The target is a ribosomal protein eL8/eL30/eS12/Gadd45 domain-containing protein, possibly just one domain of it.

Target sequence: MNLQNLGLLKKAGKIIVGRKAIKYKKKKIKLIILARDLSYRSRRDIQLFAEKNGIDIIIGPTMSEIGEALGSRPVGIIGVCGPYHSLILRK

The binder is a nanobody, starting from this sequence: QVQLQESGGGLVQAGGSLRLSCAASGRTDEIIGIGWFRQAPGKEREFVAAINFNLETTNYADSVKGRFTISRDNAKNTVYLQMNSLKPEDTAVYYCAAQVTWNTRGRYDYWGQGTQVTVSS

Predicted starting complex, target first:
Amino acid sequence: MNLQNLGLLKKAGKIIVGRKAIKYKKKKIKLIILARDLSYRSRRDIQLFAEKNGIDIIIGPTMSEIGEALGSRPVGIIGVCGPYHSLILRK
Amino acid sequence: QVQLQESGGGLVQAGGSLRLSCAASGRTDEIIGIGWFRQAPGKEREFVAAINFNLETTNYADSVKGRFTISRDNAKNTVYLQMNSLKPEDTAVYYCAAQVTWNTRGRYDYWGQGTQVTVSS
């Protein structure tokens, strides 16, 4: 996963942060990134949500690393709007 | 960035058992699921079983339910397919595959080379 592209996509308004916002804006989201240190209950719940809504998932770095890339506090769950999600999957 | 290696295939008589292994290496901490597929001569590749690491759930093709069990070892780098009560119809090349991008389309990102399972009557 390319952390530099996370920051660029946030500046472009293509990053949705947190469970509540992701559920509200689910139609815009093509990819969910789960922090690798996200709680087991949260990983399970987001996996179920993504399956119901046809949204792809990857495992990203830690919550602290994601937060740092976004210029924010630690973040466990983010959504990426399309079509720019392909920039996250490249290394 | 993920490599998969199957092992444990071979020749077995009907009613017998085999255990296949799928050893993962590389960026294994990004794997969300492992599936087993098989392809018999003249047939399309078909789904056999899968394990989802986020849900800790398993799923099986109807043709193998009750006979095959997919499981994951303590190191979490190896997934097994225990095949019991084997039938000649189970004869195929068995492939393991990994999802690092989970998707509803059932597409897998990395594939092993395959291991032959032959069940004689």
């Amino acid at each position: 996963m390319n952390l530099q592209n996370l920051g660029l996509l946030k500046k472009a308004g293509k990053i949705i942060v947190g469970r509540k916002a992701i559920k509200y804006k689910k139609k815009k989201i093509k990819l969910i990134i789960l922090a690798r240190d996200l709680s087991y209950r949260s990983r399970r719940d987001i996996q179920l949500f993504a399956e119901k809504n046809g949204i792809d998932i990857i495992i990203g770095p830690t919550m602290s690393e994601i937060g740092e890339a976004l210029g924010s506090r630690p973040v466990g769950i983010i959504g990426v709007c399309g079509p720019y999600h392909s920039l996250i999957l490249r290394k | 960035q993920v490599q998969l290696q199957e092992s444990g295939g071979g020749l077995v008589q009907a009613g017998g058992s085999l255990r296949l292994s799928c050893a993962a290496s590389g960026r294994t901490d990004e794997i969300i699921g492992i599936g087993w597929f098989r392809q018999a001569p003249g047939k399309e590749r078909e789904f056999v079983a899968a394990i989802n690491f986020n849900l800790e759930t398993t799923n099986y093709a109807d043709s193998v339910k009750g006979r095959f069990t997919i499981s994951r070892d303590n190191a979490k780098n190896t997934v097994y397919l225990q095949m019991n009560s084997l039938k000649p119809e189970d004869t195929a090349v068995y492939y393991c595959a990994a999802q690092v991008t989970w998707n509803t389309r059932g597409r897998y990102d990395y594939w092993g080379q395959g291991t032959q399972v032959t069940v004689s009557s």

The site spans a target helix bearing Tyr40, Arg43, Arg44, Gln47, Leu48, Ala50 and Glu51, a strand running through Asp56, Ile57, Ile58 and Ile59, and a loop carrying Arg36. Numbering is sequential along each chain, without an antibody scheme. All structures and binding effects here come from computation, not experiment. Every substitution is made in the nanobody, on the best design so far, called the parent.

Q: CDR1 Asp29 forms a salt bridge with target Arg36, while CDR2 Asn54 hydrogen-bonds to target Arg43 and Gln47. What happens with p.Asp29Lys and p.Asn54Tyr?

A: Predicted affinity is much lower, so the parent stays. Lys29 only grazes target Arg36. Tyr54 lies against target Leu34, Arg36, Arg43 and Ile59 and hydrogen-bonds to the Ala35 backbone, but the nanobody shifts, weakening the hydrophobic contacts of its Ile32 and Leu55. Charge reversal, added bulk or both may be responsible.

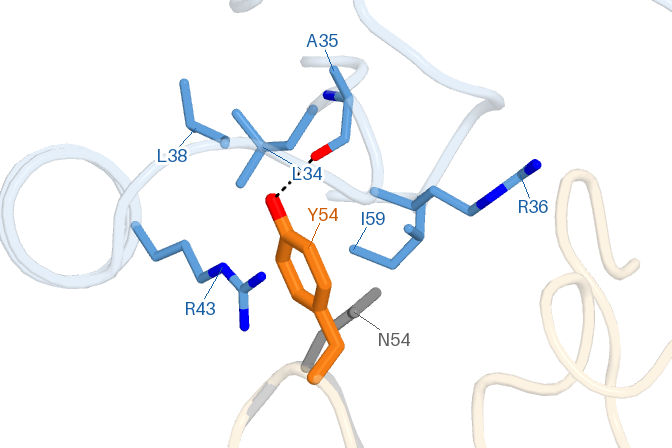
Position 54 in p.Asn54Tyr near target Leu34, Arg36, Arg43 and Ile59, with the old side chain gray, the new one orange and the target blue. Each close-up shows one of several predicted models, with close polar atoms joined by dashes; a bond that most other predictions lack is treated as absent in the text.

Q: Asp29 pairs with target Arg36, and CDR3 Asn103 brushes target Asp56. How do p.Asp29Glu and p.Asn103Ser fare together?

A: They are predicted to impair binding and are dropped. Glu29 keeps the salt bridge and Ser103 the faint contact, but binder Trp102 loses its packing against target Ile57. A disturbed CDR3 is plausible, though neither substitution is isolated here.

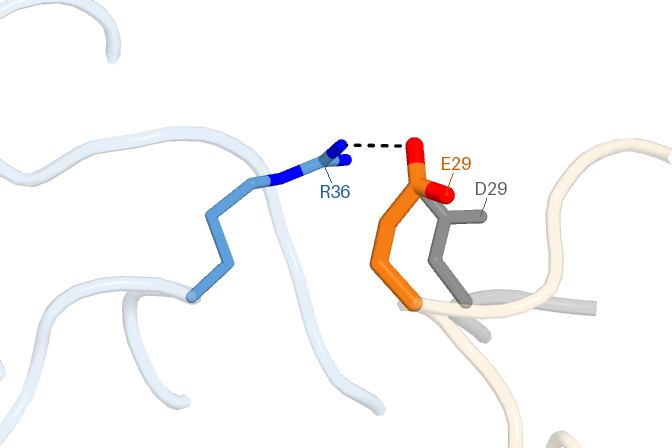
The p.Asp29Glu substitution beside target Arg36.

Q: CDR3 Thr104 skims target Glu51, Gly54 and Asp56. What does p.Thr104Arg do?

A: Predicted affinity is lower, and Thr104 stays. The arginine makes only glancing contact with target Glu51 and no salt bridge. Nearby acidic residues apparently do not guarantee a partner for a long, flexible cation.

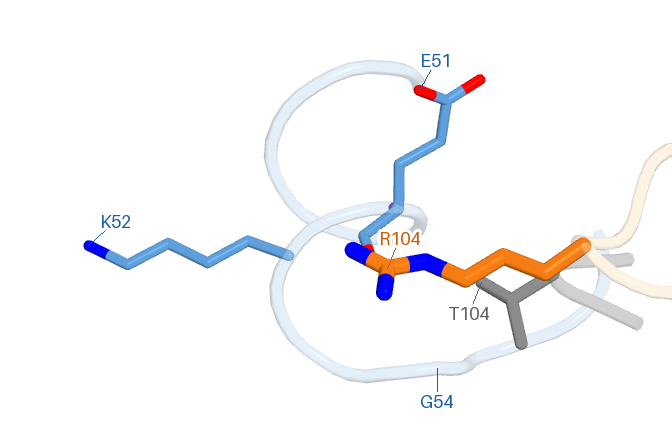
The p.Thr104Arg substitution with target Glu51, Lys52 and Gly54.

Q: CDR1 Gly33 has no lasting contact with the target. What comes of p.Gly33Ser?

A: It is predicted to improve binding, and this design becomes the parent. Ser33 makes no lasting contact either, so any benefit is probably indirect. Serine allows fewer backbone conformations than glycine and might steady the neighbouring Ile32.

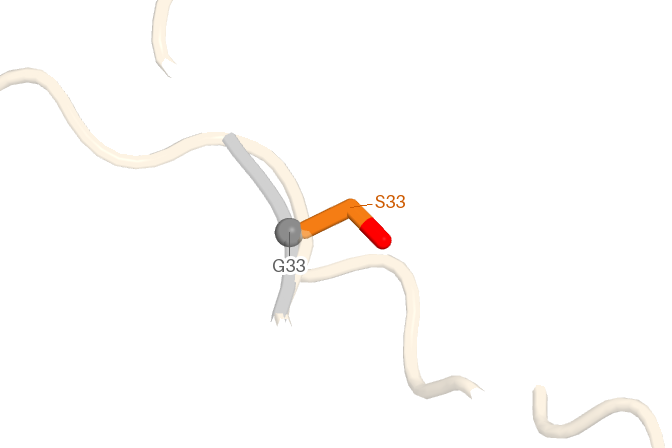
The p.Gly33Ser substitution, with no target residue near enough to draw.

Q: CDR2 Asn52 lightly contacts target Gln47 and Glu51. What is the effect of p.Asn52His?

A: Predicted affinity is far lower, and the parent is retained. The complex cannot be modelled reliably, so the new contacts are unknown. This position may need asparagine's particular size and hydrogen bonding.

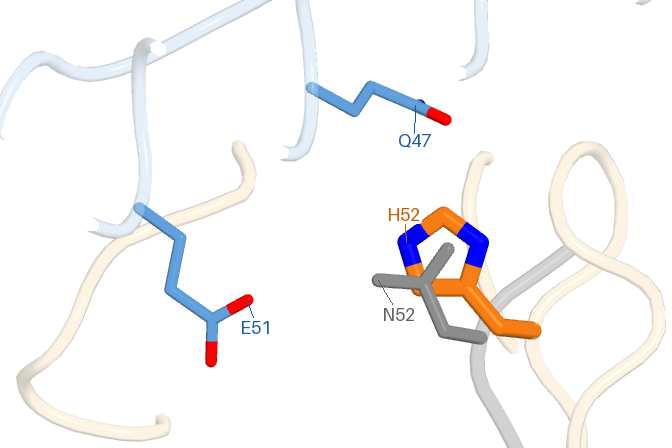
The p.Asn52His substitution near target Gln47 and Glu51.

Q: Asn52 borders target Gln47 and Glu51, and binder Glu56 rests against target Tyr40. What about p.Asn52Asp with p.Glu56Gly?

A: The pair is predicted to impair binding severely and is discarded. No dependable placement emerges. Aspartate could repel target Glu51, and glycine removes the side chain that meets target Tyr40, but their effects cannot be separated.

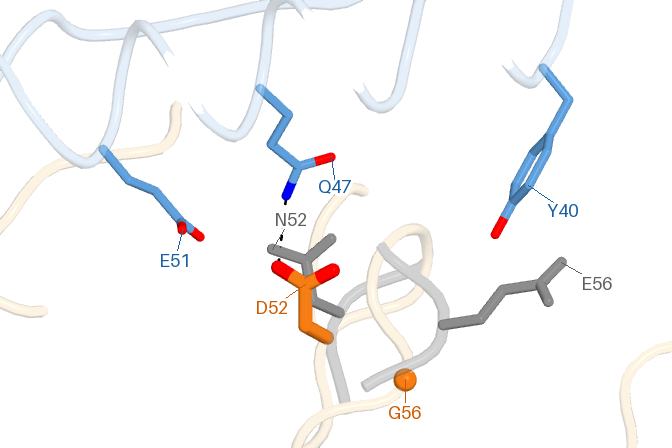
The p.Asn52Asp and p.Glu56Gly substitutions with target Tyr40, Gln47 and Glu51.

Q: Asn54 hydrogen-bonds to target Arg43 and Gln47. How does p.Asn54Asp compare?

A: Predicted affinity is much lower, so Asn54 remains. The binding geometry becomes uncertain. Aspartate has nearly the same shape, but it lacks the amide's hydrogen-bond donor and may be costly to bury, even near an arginine.

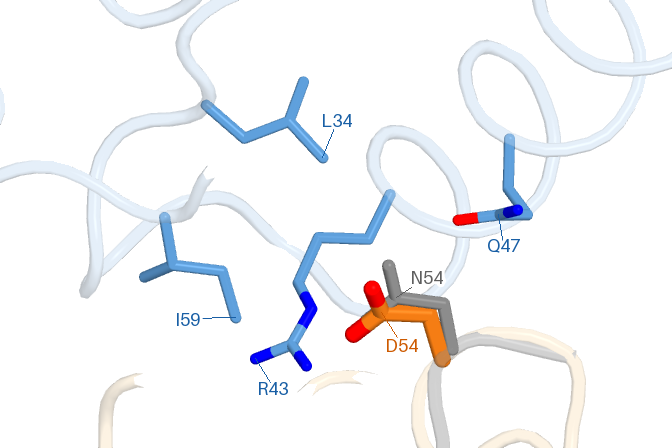
The p.Asn54Asp substitution among target Leu34, Arg43, Gln47 and Ile59.

Q: CDR1 Arg27 sits near the like-charged target Arg90, and Asn54 bonds to target Arg43 and Gln47. What follows from p.Arg27Gly and p.Asn54Met?

A: Together they are predicted to impair binding, and neither is kept. Gly27 has no stable contact, while Met54 touches target Arg43 and Gln47 without hydrogen bonds. The binder gains a backbone hydrogen bond to target Tyr40 and a contact with Glu51, but its Leu55 leaves target Leu48. Losing the amide may outweigh any relief of repulsion, consistent with the other position 54 designs.

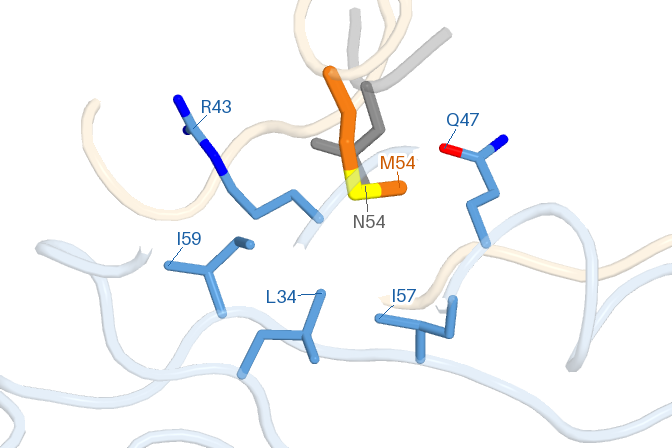
The p.Asn54Met substitution with target Leu34, Arg43, Gln47, Ile57 and Ile59.

Q: CDR2 Leu55 nestles against target Arg44, Gln47 and Leu48. CDR3 Trp102 contacts target Gln47, Glu51 and Ile57, sharing a backbone hydrogen bond with the last. What do p.Leu55Tyr and p.Trp102Ile do?

A: Predicted affinity is far lower, and the parent stands. The nanobody cannot be placed with confidence. Tyrosine may crowd the helix, or isoleucine may leave much of the indole's space empty.

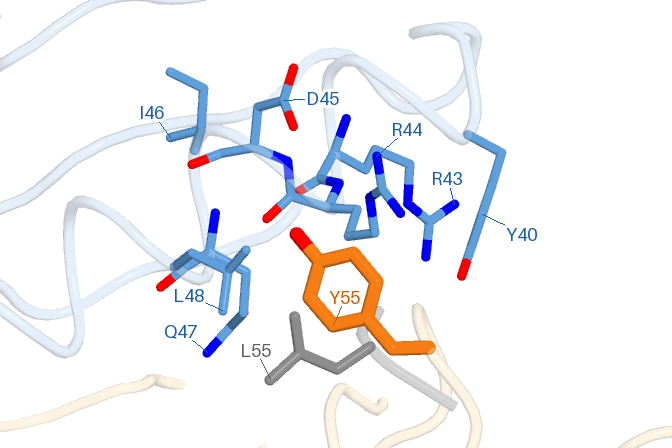
The p.Leu55Tyr substitution beside target Tyr40, Arg44, Gln47 and Leu48.

Q: With the same contacts at stake for Leu55 and Trp102, how do p.Leu55Val and p.Trp102His perform?

A: They are predicted to impair binding greatly and are set aside. Val55 keeps leucine's partners. His102 retains the backbone bond and hydrogen-bonds to target Glu51, but no longer packs against target Ile57. Binder Asn52 and Glu56 also gain hydrogen bonds, to target Gln47 and Tyr40 respectively. These polar gains seem not to repay the lost hydrophobic surface.

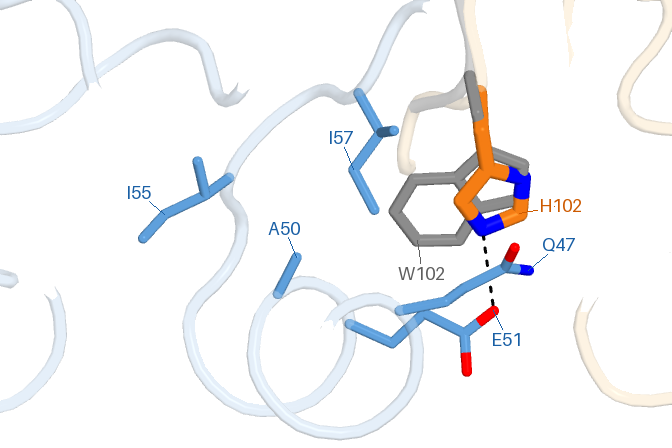
The p.Trp102His substitution with target Gln47, Ala50, Glu51, Ile55 and Ile57.

Q: CDR3 Thr101 leans on target Ile58. What results from p.Thr101Ile?

A: Predicted affinity is higher, making this the new parent. Ile101 contacts target Ile58 and Leu89, and binder Trp102 now meets target Ala50. Isoleucine preserves threonine's branching while replacing the hydroxyl with hydrocarbon, which probably suits this nonpolar patch.

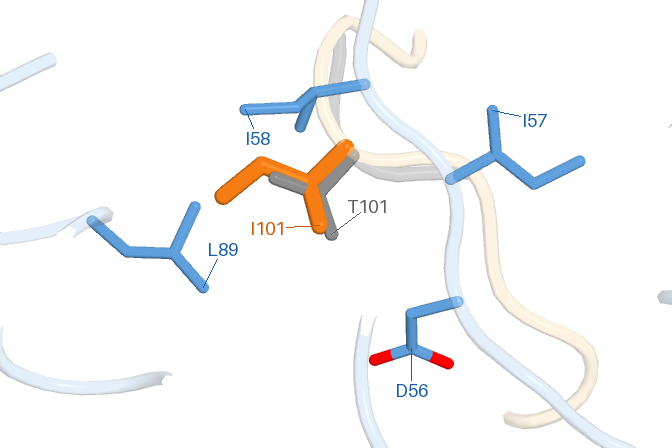
The p.Thr101Ile substitution with target Asp56, Ile57, Ile58 and Leu89.

Q: Neither CDR1 Ile34 nor CDR3 Arg107 consistently touches the target. What happens with p.Ile34Met and p.Arg107Glu?

A: The pair is predicted to improve binding, and both are carried forward. Neither new residue makes a lasting contact, though binder Ile101 trades target Leu89 for Ile88. Altered loop support or less positive charge facing a basic target might help, but the contacts settle neither the cause nor the credit.

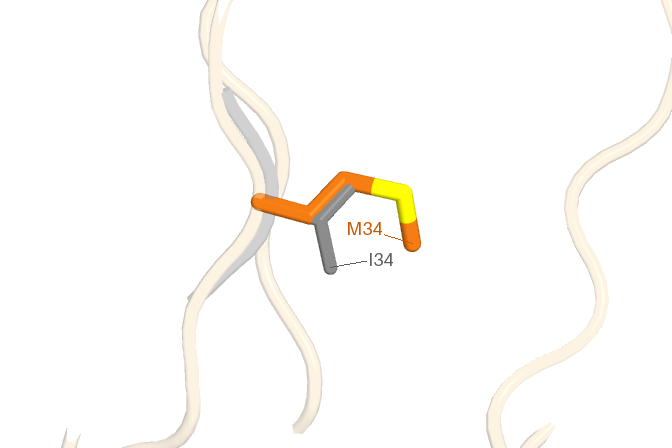
The p.Ile34Met substitution, with no target residue within drawing range.

Q: CDR1 Ile32 lies along target Ile57, Ile58 and Ile59. What does p.Ile32Asp do?

A: Predicted affinity is much lower, so Ile32 stays. No trustworthy arrangement is found. A short, charged side chain probably fits this hydrophobic strand poorly and is expensive to strip of water.

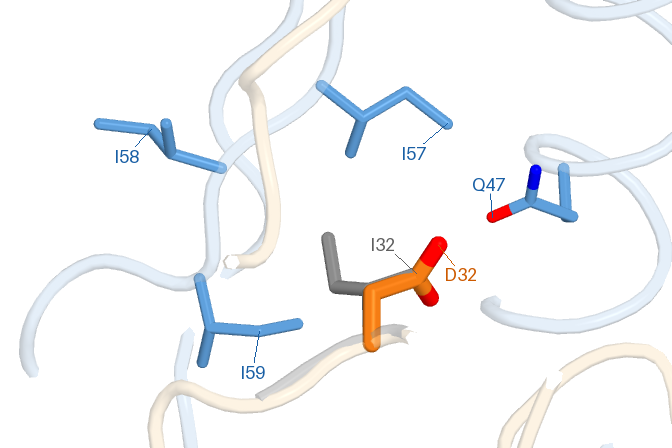
The p.Ile32Asp substitution with target Gln47, Ile57, Ile58 and Ile59.

Q: Trp102 contacts target Gln47, Ala50, Glu51 and Ile57, and CDR3 Arg105 forms a salt bridge with target Asp56. How do p.Trp102Arg and p.Arg105Met fare?

A: This design is predicted to impair binding sharply and is not adopted. Its placement is unreliable. It gives up both the indole and the salt bridge, and either loss could matter.

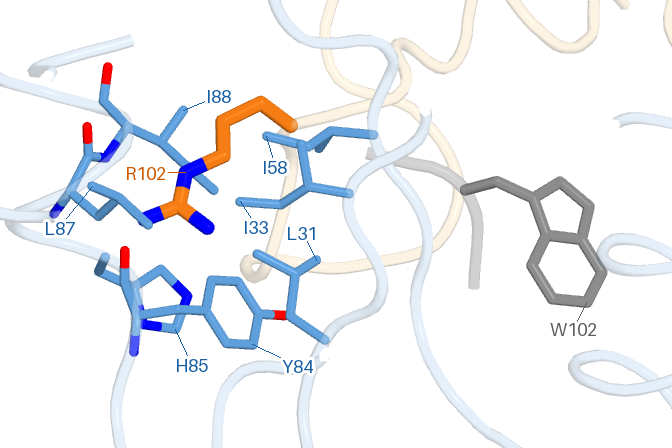
The p.Trp102Arg substitution with target Leu31, Ile33, Ile58, Tyr84 and Ile88.

Q: CDR3 Val100 just reaches target Ile57 and Ile58. What is the effect of p.Val100Phe?

A: Predicted affinity is far lower, and valine is retained. The model gives no secure binding mode. There may be no room for a ring, which could displace binder Ile101 and Trp102.

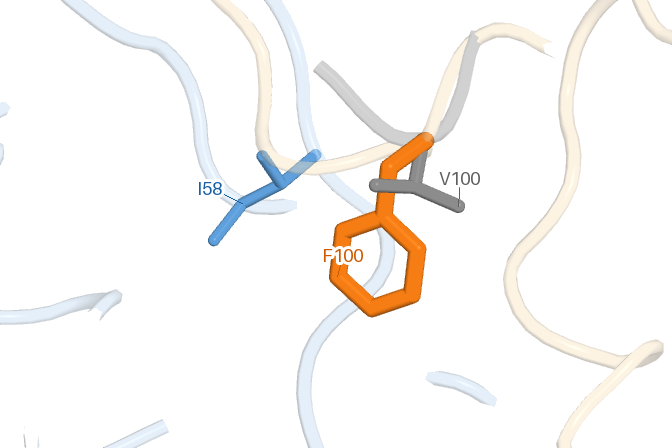
The p.Val100Phe substitution beside target Ile58.

Q: Asp29 rests against target Arg36 and forms a salt bridge with it. What comes of p.Asp29Gly?

A: Predicted affinity is essentially unchanged, and the parent stays. Gly29 loses the bridge and only brushes target Ile59. That bridge therefore seems to add little, perhaps because water competes for both charges. Its loss alone is unlikely to explain the earlier design containing Lys29.

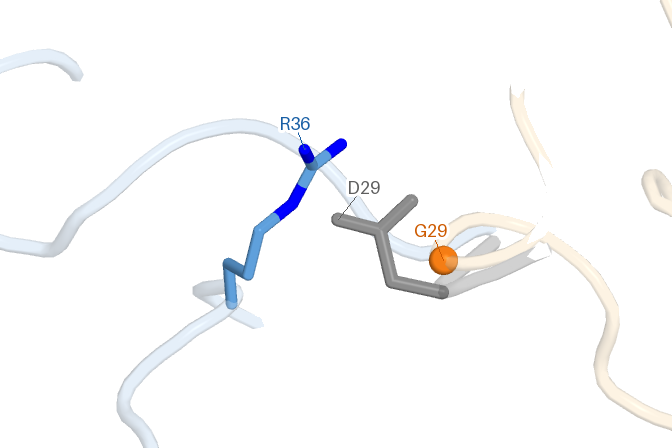
The p.Asp29Gly substitution next to target Arg36.

Q: Leu55 sits against target Arg44, Gln47 and Leu48. What about p.Leu55Pro?

A: It is predicted to impair binding heavily and is left out. The nanobody's position becomes uncertain. Proline has less reach, lacks a backbone NH and may distort CDR2. With the tyrosine and valine designs, this suggests that leucine's shape matters.

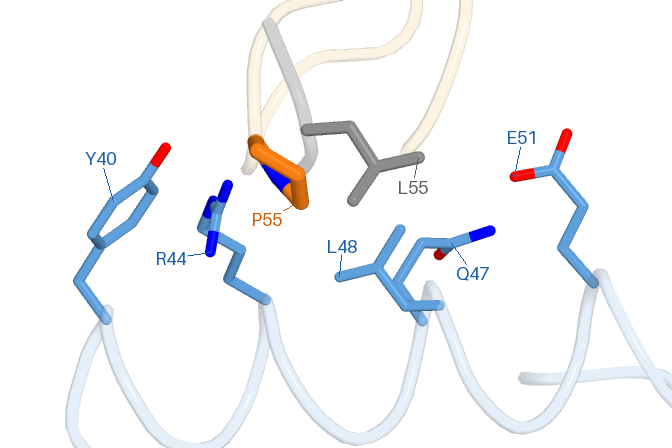
The p.Leu55Pro substitution with target Tyr40, Arg44, Gln47, Leu48 and Glu51.

Q: Asn103 makes only a faint contact with target Asp56. What does p.Asn103Ser do alone?

A: Predicted affinity is much lower, so Asn103 remains. The nanobody binds differently in the model, with Ser103 grazing target Ile58 and Arg90. So slight an original contact hardly explains this. Asparagine may shape CDR3, which would also fit the earlier design containing Ser103.

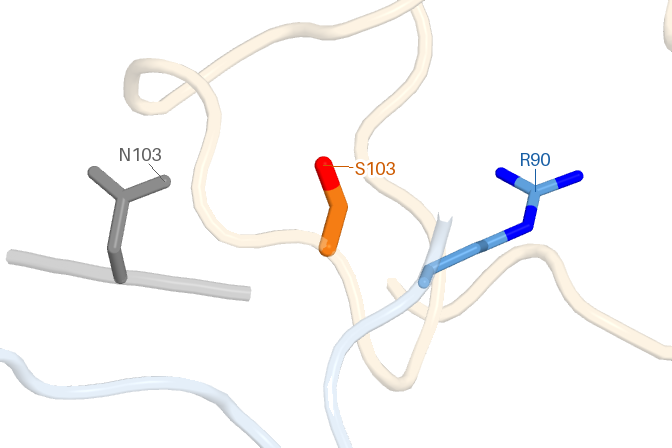
The p.Asn103Ser substitution near target Arg90.

Q: Ile32 covers target Ile57, Ile58 and Ile59. How does p.Ile32Trp compare?

A: Predicted affinity is lower, and the parent is kept. Trp32 reaches target Leu34 and Gln47 and keeps Ile57 and Ile59, but leaves Ile58. Binder Asn54 loses its hold on target Gln47, although binder Asn52 gains a hydrogen bond there and Thr104 meets target Glu51. The position appears to need the right size as well as hydrophobicity.

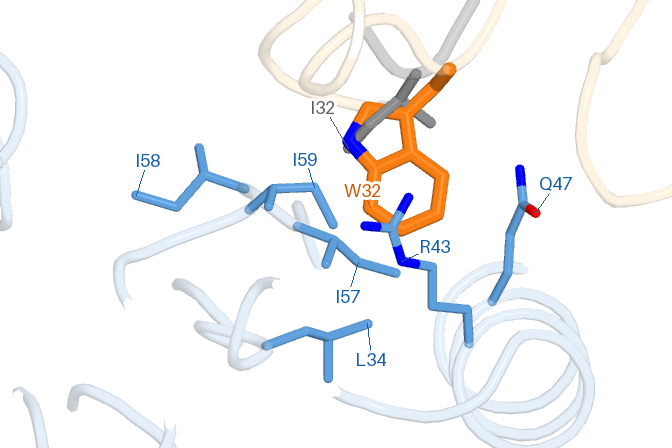
The p.Ile32Trp substitution with target Leu34, Arg43, Gln47, Ile57, Ile58 and Ile59.

The best design overall carries p.Gly33Ser, p.Ile34Met, p.Thr101Ile and p.Arg107Glu. Its predicted affinity is far higher than that of the starting nanobody, and its interface is modelled with confidence.

Final sequence: QVQLQESGGGLVQAGGSLRLSCAASGRTDEIISMGWFRQAPGKEREFVAAINFNLETTNYADSVKGRFTISRDNAKNTVYLQMNSLKPEDTAVYYCAAQVIWNTRGEYDYWGQGTQVTVSS

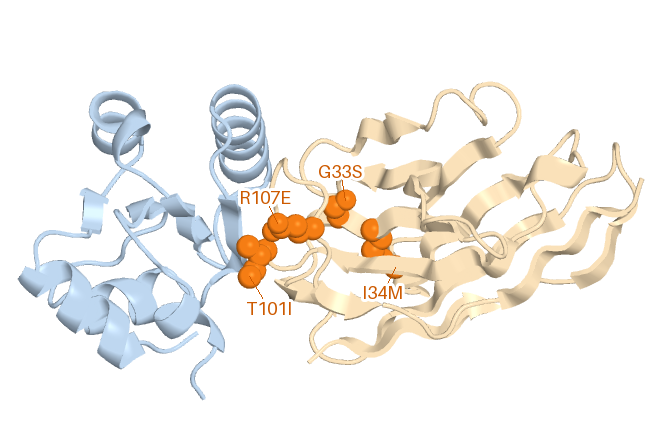
The final complex, with the target pale blue, the binder pale orange and the substituted side chains as orange spheres.

The predictions favor well-fitted hydrophobic side chains on this target's strand and helix. Binder Ile32 covers target Ile57 to Ile59, Ile101 meets target Ile58 and Ile88, and Leu55 lies against target Arg44, Gln47 and Leu48. Binder Trp102 spans helix and strand and bonds to the target Ile57 backbone. Keeping its large indole is favored, though it was only replaced alongside other substitutions.

Near target Gln47, the predictions favor small neutral amides at binder positions 52 and 54. Binder Arg105 pairs with target Asp56, a bridge never tested alone, while Asp29 and Glu30 pair with target Arg36, where Asp29 appears dispensable. Residues with little or no contact also count: the predictions favor Ser33, Asn103 and the combination of Met34 and Glu107. They argue against aspartate at binder positions 32 and 54, bulky rings at 32, 52 and 100, proline at 55, arginine at 104, and trading hydrophobic fit for extra hydrogen bonds.